Binder design against phosphatidylethanolamine-binding protein

The starting design is a helical minibinder of 92 residues that lays its first helix across a surface loop of the target, phosphatidylethanolamine-binding protein. All the complexes here are computer models, and all the outcomes are predicted rather than measured.

Target sequence: MKINALDFGEGDKIPKEYTCDGEGVSPALVWEEVPDGTKSFALIVDDPDIPDIVKKRLGIEKFDHWVLYNIPIDCRAVPRGEKVGLGGFNSSGDTKYTGPCPPDREHRYFFKLYALDTLFDRGPGATSFKLEKLMSGHILATATLIACYERPK

Starting binder sequence: RSIMEKGLEFYARQLLLKAYDYLDDATRRRIAEIFERAESAGSEEFYALMFEAIAILRAVLPGGSSSLYDPNRTEEEILKVVDENAGVMLYP

Backbone model:
Amino acid sequence: MKINALDFGEGDKIPKEYTCDGEGVSPALVWEEVPDGTKSFALIVDDPDIPDIVKKRLGIEKFDHWVLYNIPIDCRAVPRGEKVGLGGFNSSGDTKYTGPCPPDREHRYFFKLYALDTLFDRGPGATSFKLEKLMSGHILATATLIACYERPK
Amino acid sequence: RSIMEKGLEFYARQLLLKAYDYLDDATRRRIAEIFERAESAGSEEFYALMFEAIAILRAVLPGGSSSLYDPNRTEEEILKVVDENAGVMLYP
């Protein structure tokens, strides 16, 4: 299974329009090579490179920027600025995409797609922690795109 | 939105993360409506909406506190916490 962004690639800097220094909309994503038996997808976009002070203040080890789940099996893309499936809570406490806004240095942003053998009987508002627990034993494949961002000086 | 307004919203949303599973569907809808309304609110209305959300959310949280999320803080104490932490909380 593979995941790509339409206008940036592996190791690229995320364009400003998808960040706090621009419009802050979600990037367009596409995926392919989906395993047989897939019933849904989930997407978690996170940043493990947050400063230690932020980790301590929020009680987190990574910052979730976007959480999607119960993405339909016929879905192969997320259009720019749109969502698919159900929105879970990101670490800002919003169900929408929150753009990169690293305060100190260049951070890595992990776009993690999961192909799952089930749908979850759950409404919106799952956290990434709850979603990861729900996915346990149901993951058929994973795909990861890693991009970076550093704010202008 | 000012740094203080953004910080207060972030504070309210952190309470929402903790409280969500304790809320019924009607209260979840009311909270969503408060945040949606706040997107276009003027400053005075924005503060009133955020403190309304905070009051609803902390009423369902179990006892106990952290440095950022003590459910017994006054509005003035909340604004002080936001002022002290906004630069850390808004730019992860």
């Amino acid at each position: 299974m593979k995941i790509n962004a339409l206008d940036f690639g592996e190791g690229d800097k995320i364009p400003k329009e998808y960040t706090c220094d621009g419009e802050g909309v979600s990037p367009a994503l596409v995926w392919e090579e989906v395993p047989d038996g897939t019933k849904s997808f989930a997407l978690i976009v996170d940043d493990p490179d947050i400063p230690d002070i932020v980790k301590k203040r929020l009680g987190i080890e990574k910052f979730d920027h976007w959480v999607l789940y119960n993405i339909p099996i016929d879905c192969r893309a997320v259009p720019r600025g749109e969502k698919v499936g159900l929105g879970g809570f990101n670490s800002s406490g919003d169900t929408k995409y929150t753009g990169p806004c690293p305060p100190d240095r260049e951070h890595r942003y992990f776009f993690k797609l999961y192909a799952l053998d089930t749908l979850f009987d759950r409404g919106p508002g799952a956290t990434s922690f709850k979603l990861e627990k729900l996915m346990s034993g149901h993951i058929l494949a994973t795909a990861t795109l890693i991009a970076c961002y550093e704010r202008p000086k | 939105r000012s740094i203080m307004e953004k910080g207060l919203e972030f504070y309210a949303r952190q309470l929402l993360l903790k409280a969500y599973d304790y809320l019924d569907d009607a209260t979840r809808r009311r909270i969503a409506e408060i945040f949606e309304r706040a997107e276009s609110a003027g400053s005075e209305e924005f503060y009133a909406l955020m403190f309304e959300a905070i009051a609803i959310l902390r009423a369902v949280l179990p006892g106990g506190s952290s440095s950022l999320y003590d459910p017994n803080r006054t509005e003035e104490e909340i604004l002080k916490v936001v002022d002290e932490n906004a630069g850390v909380m808004l730019y992860p």

On that helix, L16, L17 and Y20 gather around target F89, and F10 rests against target L58 and S92. Binder R13 lies along target S92 to D94, hydrogen bonding to the G93 backbone and forming a salt bridge with D94. Binder Q14 hydrogen bonds to the target's S91 backbone, while D21 and E39 pair with target K130 and K96. Binder L68, N85 and V88 meet the target helix bearing R57. At the binder's tail, Y91 touches target C101 and P103, and P92 touches target F63.

Each step mutates the current lead, initially the starting design, and is compared with it. Mutated positions always belong to the binder.

What is the predicted binding outcome of L to F at position 17 with Y to K at position 91? Greatly impaired binding. L17 sat against target F89 and G93, and Y91 against target C101 and P103. The variant has no reliable placement, so its contacts cannot tell us which mutation is responsible.

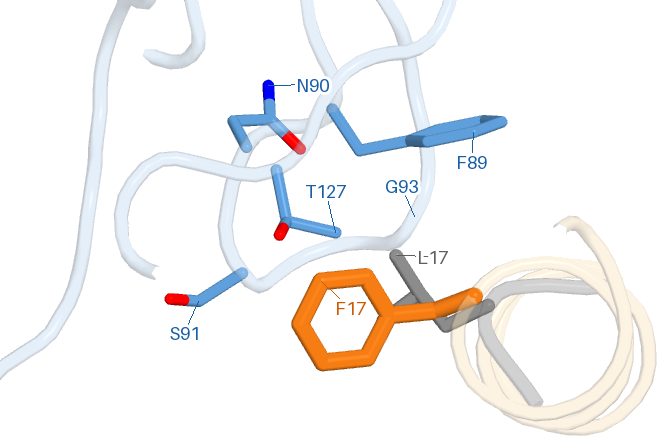
L to F at position 17 near target F89 and G93, with the old side chain gray, the new one orange and target residues blue. Here and below, any dashes link polar atoms that lie close in one sampled model; the discussion ignores those that don't recur across predictions.

Is R to L at position 13 with P to A at position 92 likely to harm binding? Yes, very harmful by prediction. The model finds no dependable arrangement. Leucine cannot supply arginine's salt bridge to target D94, and alanine offers target F63 less surface than proline, so either could contribute.

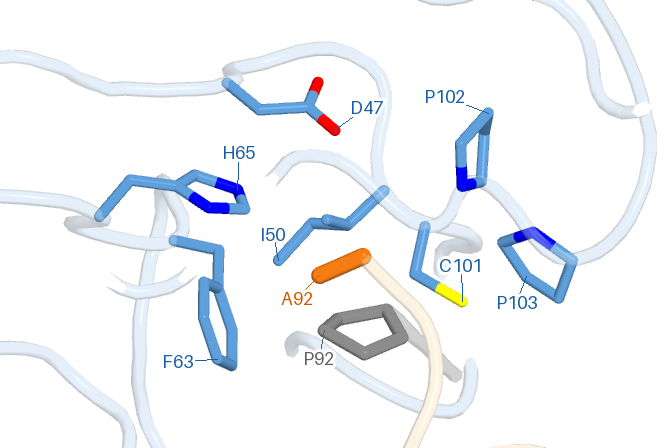
P to A at position 92 near target F63, H65 and C101.

Good or bad for predicted binding: R to E at position 13 with N to E at position 85? Very bad. E85 trades a hydrogen bond with target R57 for a salt bridge, though binder V88 loses touch with R57. E13 loses the backbone hydrogen bond and puts a negative charge beside target D94. That repulsion plausibly outweighs the new pairing.

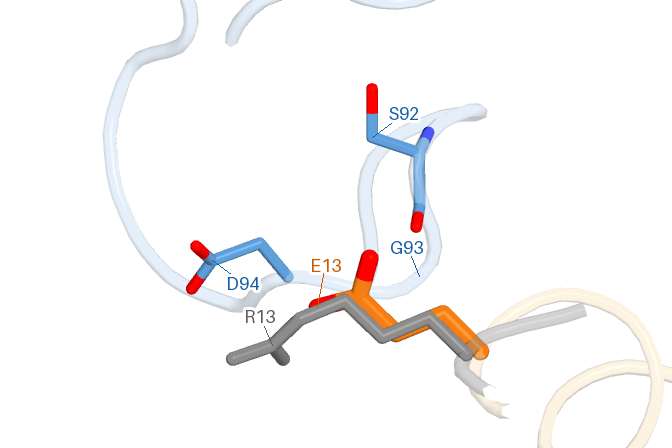
R to E at position 13 beside target S92, G93 and D94.

How should binding respond to R to Y at position 13 with P to Q at position 92? It is predicted to suffer greatly. No convincing complex emerges. Tyrosine has no positive charge for target D94, and glutamine puts a polar group where proline met target F63.

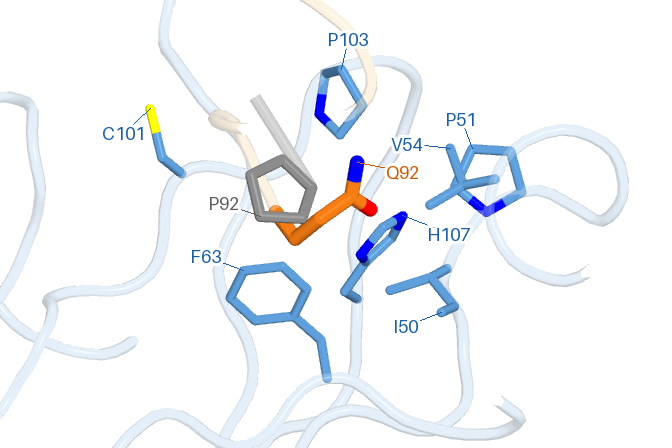
P to Q at position 92 near target F63, C101 and P103.

Is harm to binding expected from R to N at position 13 with Y to F at position 91? Yes, severe harm. N13 hydrogen bonds to the target's S92 backbone, but this short, neutral residue makes no salt bridge with D94. F91 keeps target C101 and loses P103, and binder V88 leaves target R57.

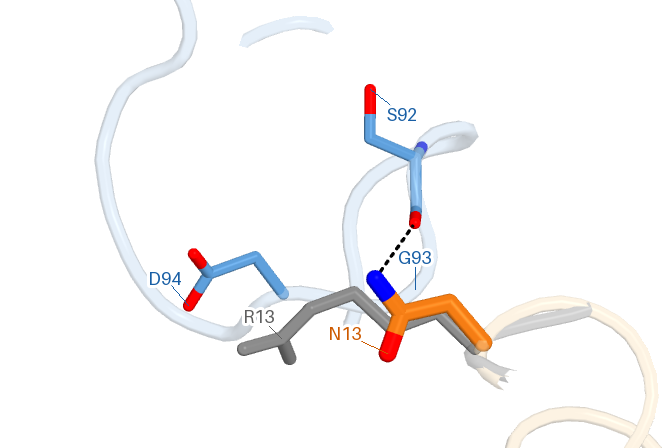
R to N at position 13 beside target S92, G93 and D94.

Good or bad for predicted binding: L to F at position 15 with L to P at position 68? Neither. Position 15 has no lasting target contact either way. P68 only grazes target R57, which leucine rested against, and binder V88 loses R57 too, while binder F10 gains target F63. The contacts with R57 may be dispensable, or offset by that gain.

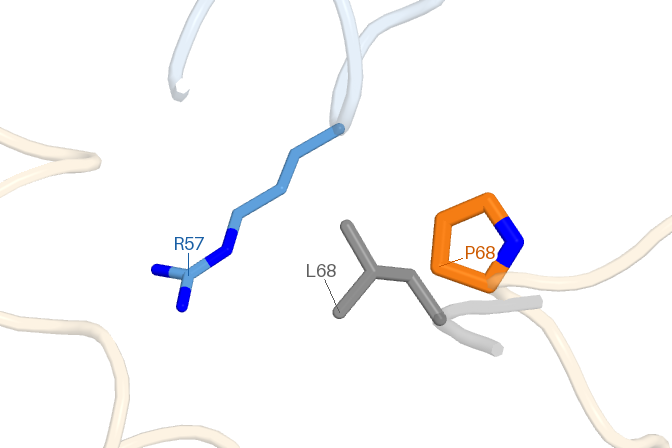
L to P at position 68 near target R57.

What does the model predict for V to L at position 88 with Y to H at position 91? Essentially unchanged binding. L88 keeps target I53 but gives up V54 and R57, and H91 keeps target C101 but not P103. Both positions appear to have some latitude.

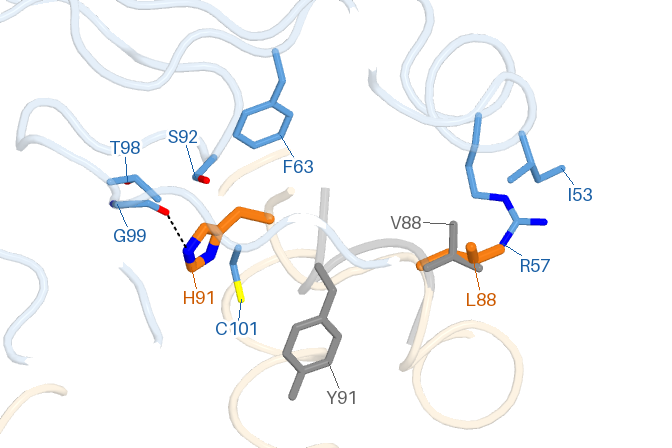
V to L at position 88 and Y to H at position 91 near target I53, R57 and C101.

Is L to E at position 17 with E to A at position 39 likely to harm binding? Yes, the predicted damage is large. The binder has no trustworthy position on the target. Glutamate brings charge to the nonpolar contact with target F89, and alanine cannot form the salt bridge to target K96.

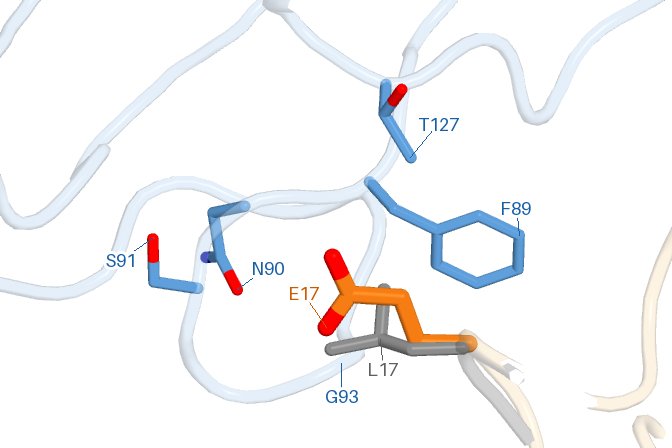
L to E at position 17 near target F89 and G93, with the variant overlaid on the earlier design's pose.

Good or bad for predicted binding: E to I at position 39 with Y to H at position 69? Neither. The salt bridge to target K96 disappears, as does Y69's faint contact with target L58. That bridge seems expendable, which points to position 17 as the likelier problem in the previous step.

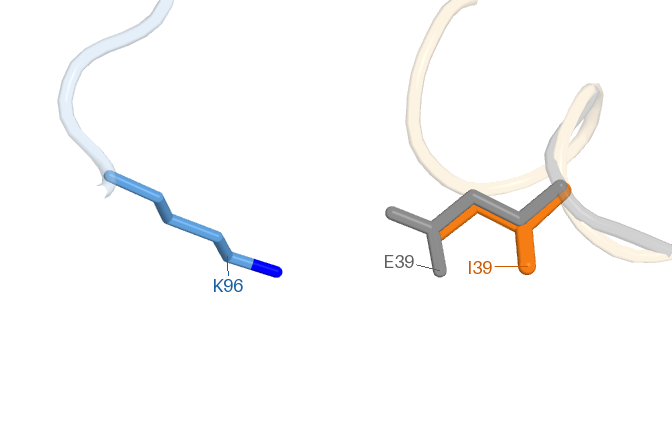
E to I at position 39 near target K96.

What is the predicted effect of L to Q at position 16 with L to Y at position 17? Greatly impaired binding. Both new residues still touch target F89, but Y17 contacts target T127 instead of G93. Binder R13 loses target S92 and its hydrogen bond to G93. Added bulk and polarity may unseat the helix from this loop.

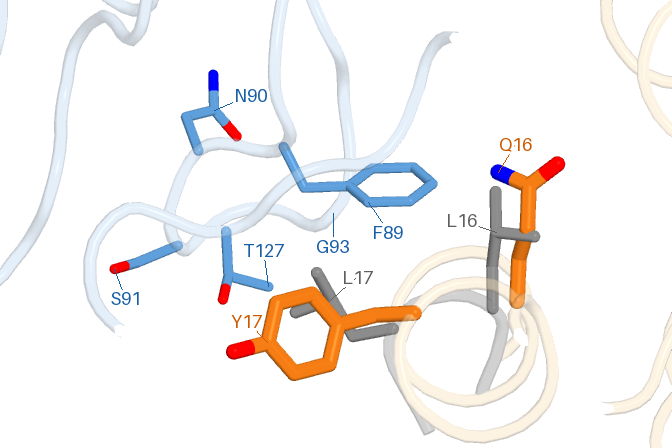
L to Q at position 16 and L to Y at position 17 near target F89, G93 and T127.

Is R to L at position 13 with L to I at position 16 likely to harm binding? Yes, badly, in the model, which cannot place the binder with assurance. Isoleucine keeps a nonpolar side chain for target F89, so losing arginine's charge and hydrogen bonding is the stronger suspect.

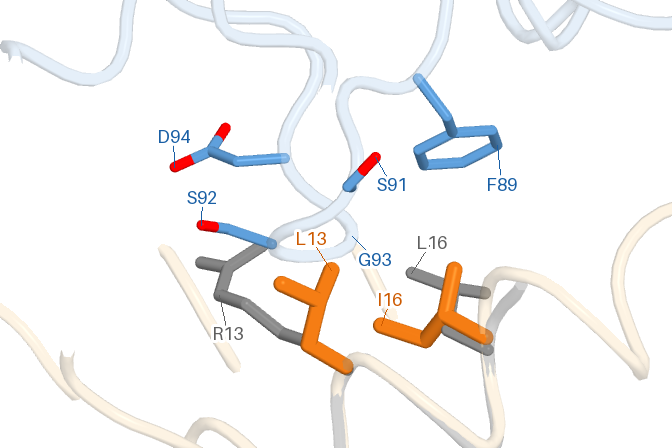
R to L at position 13 and L to I at position 16 near target F89 and D94, with the variant overlaid on the earlier design's pose.

Good or bad for predicted binding: F to M at position 10 with V to A at position 88? Very bad. M10 keeps target S92 but loses L58. A88 merely brushes target V54, where valine met I53, V54 and R57, and binder Y91 loses target P103. Binder Q14 gains target L58, and binder P92 gains target I50 and a backbone hydrogen bond with C101, but these apparently cannot replace the lost nonpolar packing.

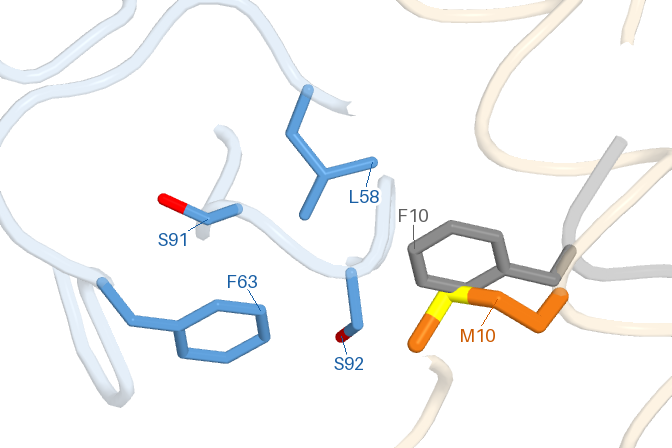
F to M at position 10 near target L58, F63 and S92.

How should binding respond to F to K at position 10 with R to K at position 13? It is predicted to weaken sharply. K10 hydrogen bonds to target S92 but leaves L58, which binder Y69 now touches, and binder Y91 loses target P103. K13 keeps the salt bridge to target D94 but loses S92 and the G93 hydrogen bond. Charge alone may be insufficient at 13, though losing the ring at 10 could also explain the result.

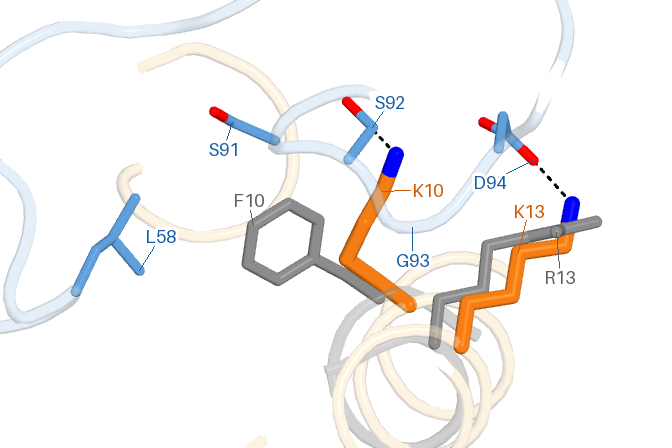
F to K at position 10 and R to K at position 13 near target L58, S92 and D94.

Is I to P at position 3 with P to W at position 92 likely to harm binding? No, it is predicted to help, and this variant becomes the current lead. Position 3 makes no lasting target contact before or after. W92 keeps target F63, adds S92 and T98, and forms a backbone hydrogen bond with C101. A better seated tail is the likely reason, although the mutations are not tested separately.

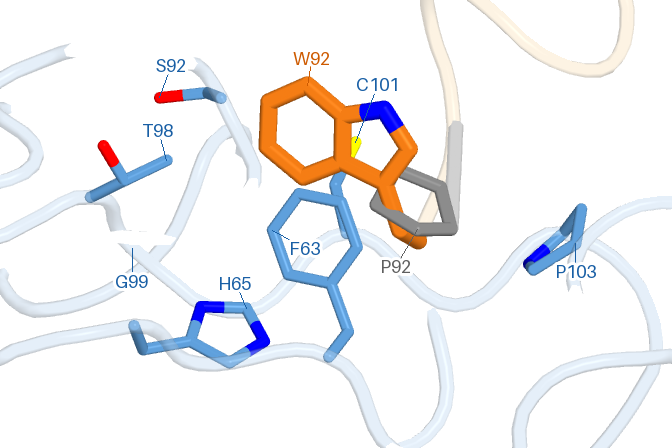
P to W at position 92 near target F63, S92, T98 and C101.

Good or bad for predicted binding: R to Y at position 13 with Y to R at position 91? Very bad. No reliable complex forms in the model. The variant removes the arginine that held target G93 and D94, and replaces the ring against target P103 with a flexible, charged chain.

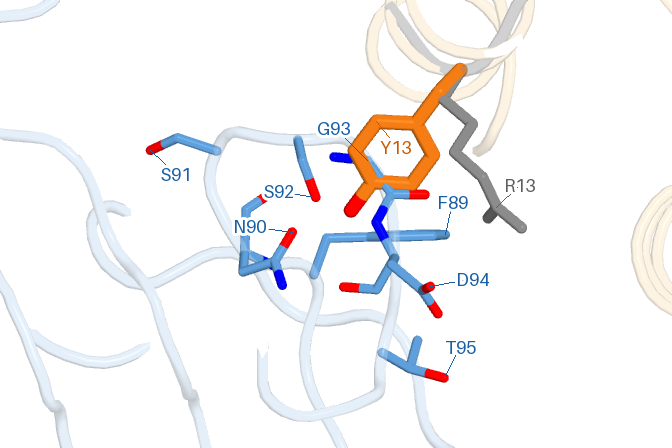
R to Y at position 13 near target G93 and D94, with the variant overlaid on the earlier design's pose.

What is the predicted outcome of R to N at position 73 with W to H at position 92? Improved binding, making this the current lead. Neither residue at 73 holds onto the target. H92 gives up target S92 and T98, keeps F63 and the C101 backbone bond, and adds a hydrogen bond from its own backbone to target Y109. Binder F10 now reaches target F63 as well. The smaller ring may let the tail and first helix settle together.

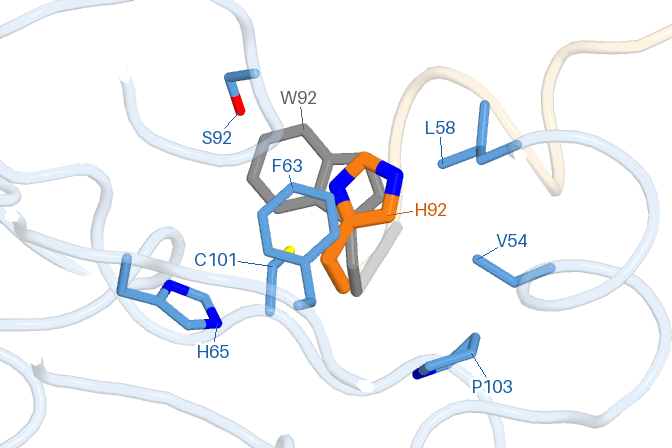
W to H at position 92 near target F63, H65 and C101.

Is R to K at position 58 with Y to D at position 91 likely to harm binding? Yes, it is predicted to be harmful. Binder position 58 has no persistent target contact either way. D91 still touches target P103 and gains a salt bridge with R151, so the contacts alone do not explain the decline.

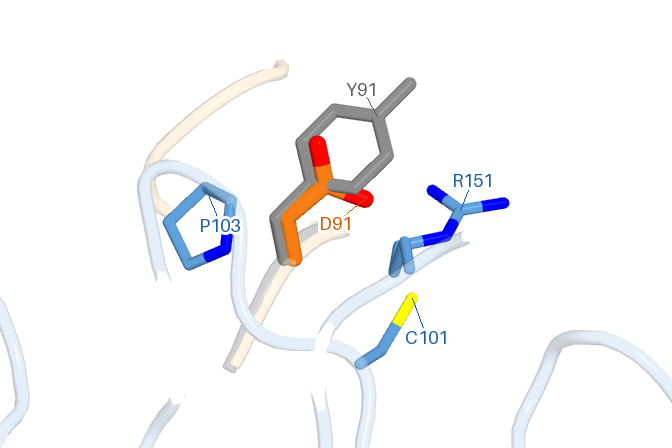
Y to D at position 91 near target C101, P103 and R151.

Good or bad for predicted binding: K to R at position 18 with Y to D at position 91? Bad. R18 gains a hydrogen bond to the target's L58 backbone, and binder D21 pairs with target R122, while binder F10 loses target F63. D91 again touches target P103 and pairs with R151. As the mutation shared by both declines, aspartate is the likely cause, perhaps because its salt bridge does not repay the loss of a ring.

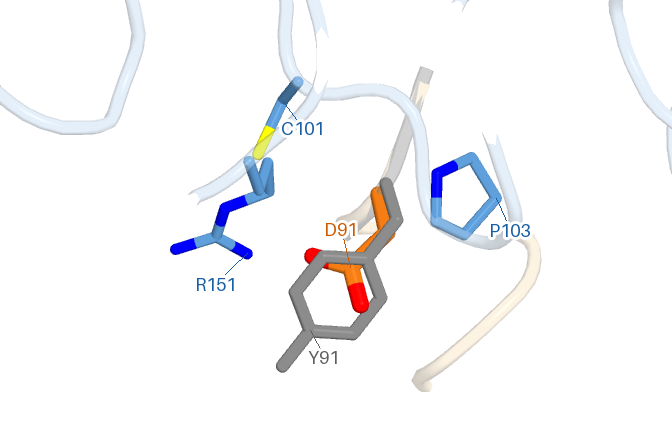
Y to D at position 91 beside target P103 and R151.

The best design overall carries I to P at position 3, R to N at position 73 and P to H at position 92, reached by way of tryptophan. It is predicted to bind better than the start, with a confidently modelled interface.

Final binder sequence: RSPMEKGLEFYARQLLLKAYDYLDDATRRRIAEIFERAESAGSEEFYALMFEAIAILRAVLPGGSSSLYDPNNTEEEILKVVDENAGVMLYH

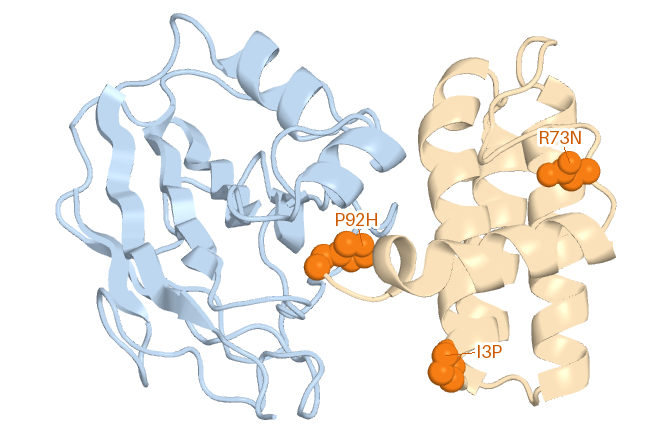
The final complex, with the target pale blue, the binder pale orange and side chains that differ from the start as orange spheres.

For this target, the predictions favor a first helix fitted closely to the loop from F89 to D94. They favor arginine at binder position 13, serving both target G93 and D94, leucines at 16 and 17 against target F89, and phenylalanine at 10 against target L58 and F63. Every variant altering these positions fares far worse, though each carries two mutations. At the tail, they favor histidine at 92, or less strongly tryptophan, against target F63 with a backbone bond to C101, and a ring such as tyrosine or histidine at 91. Valine or leucine suits 88, while 15, 39, 68 and 69 appear tolerant. The models argue against charge at 10, 17 or 91, extra bulk at 17, and replacing R13, and they suggest that a new salt bridge is not enough reason to expect tighter binding.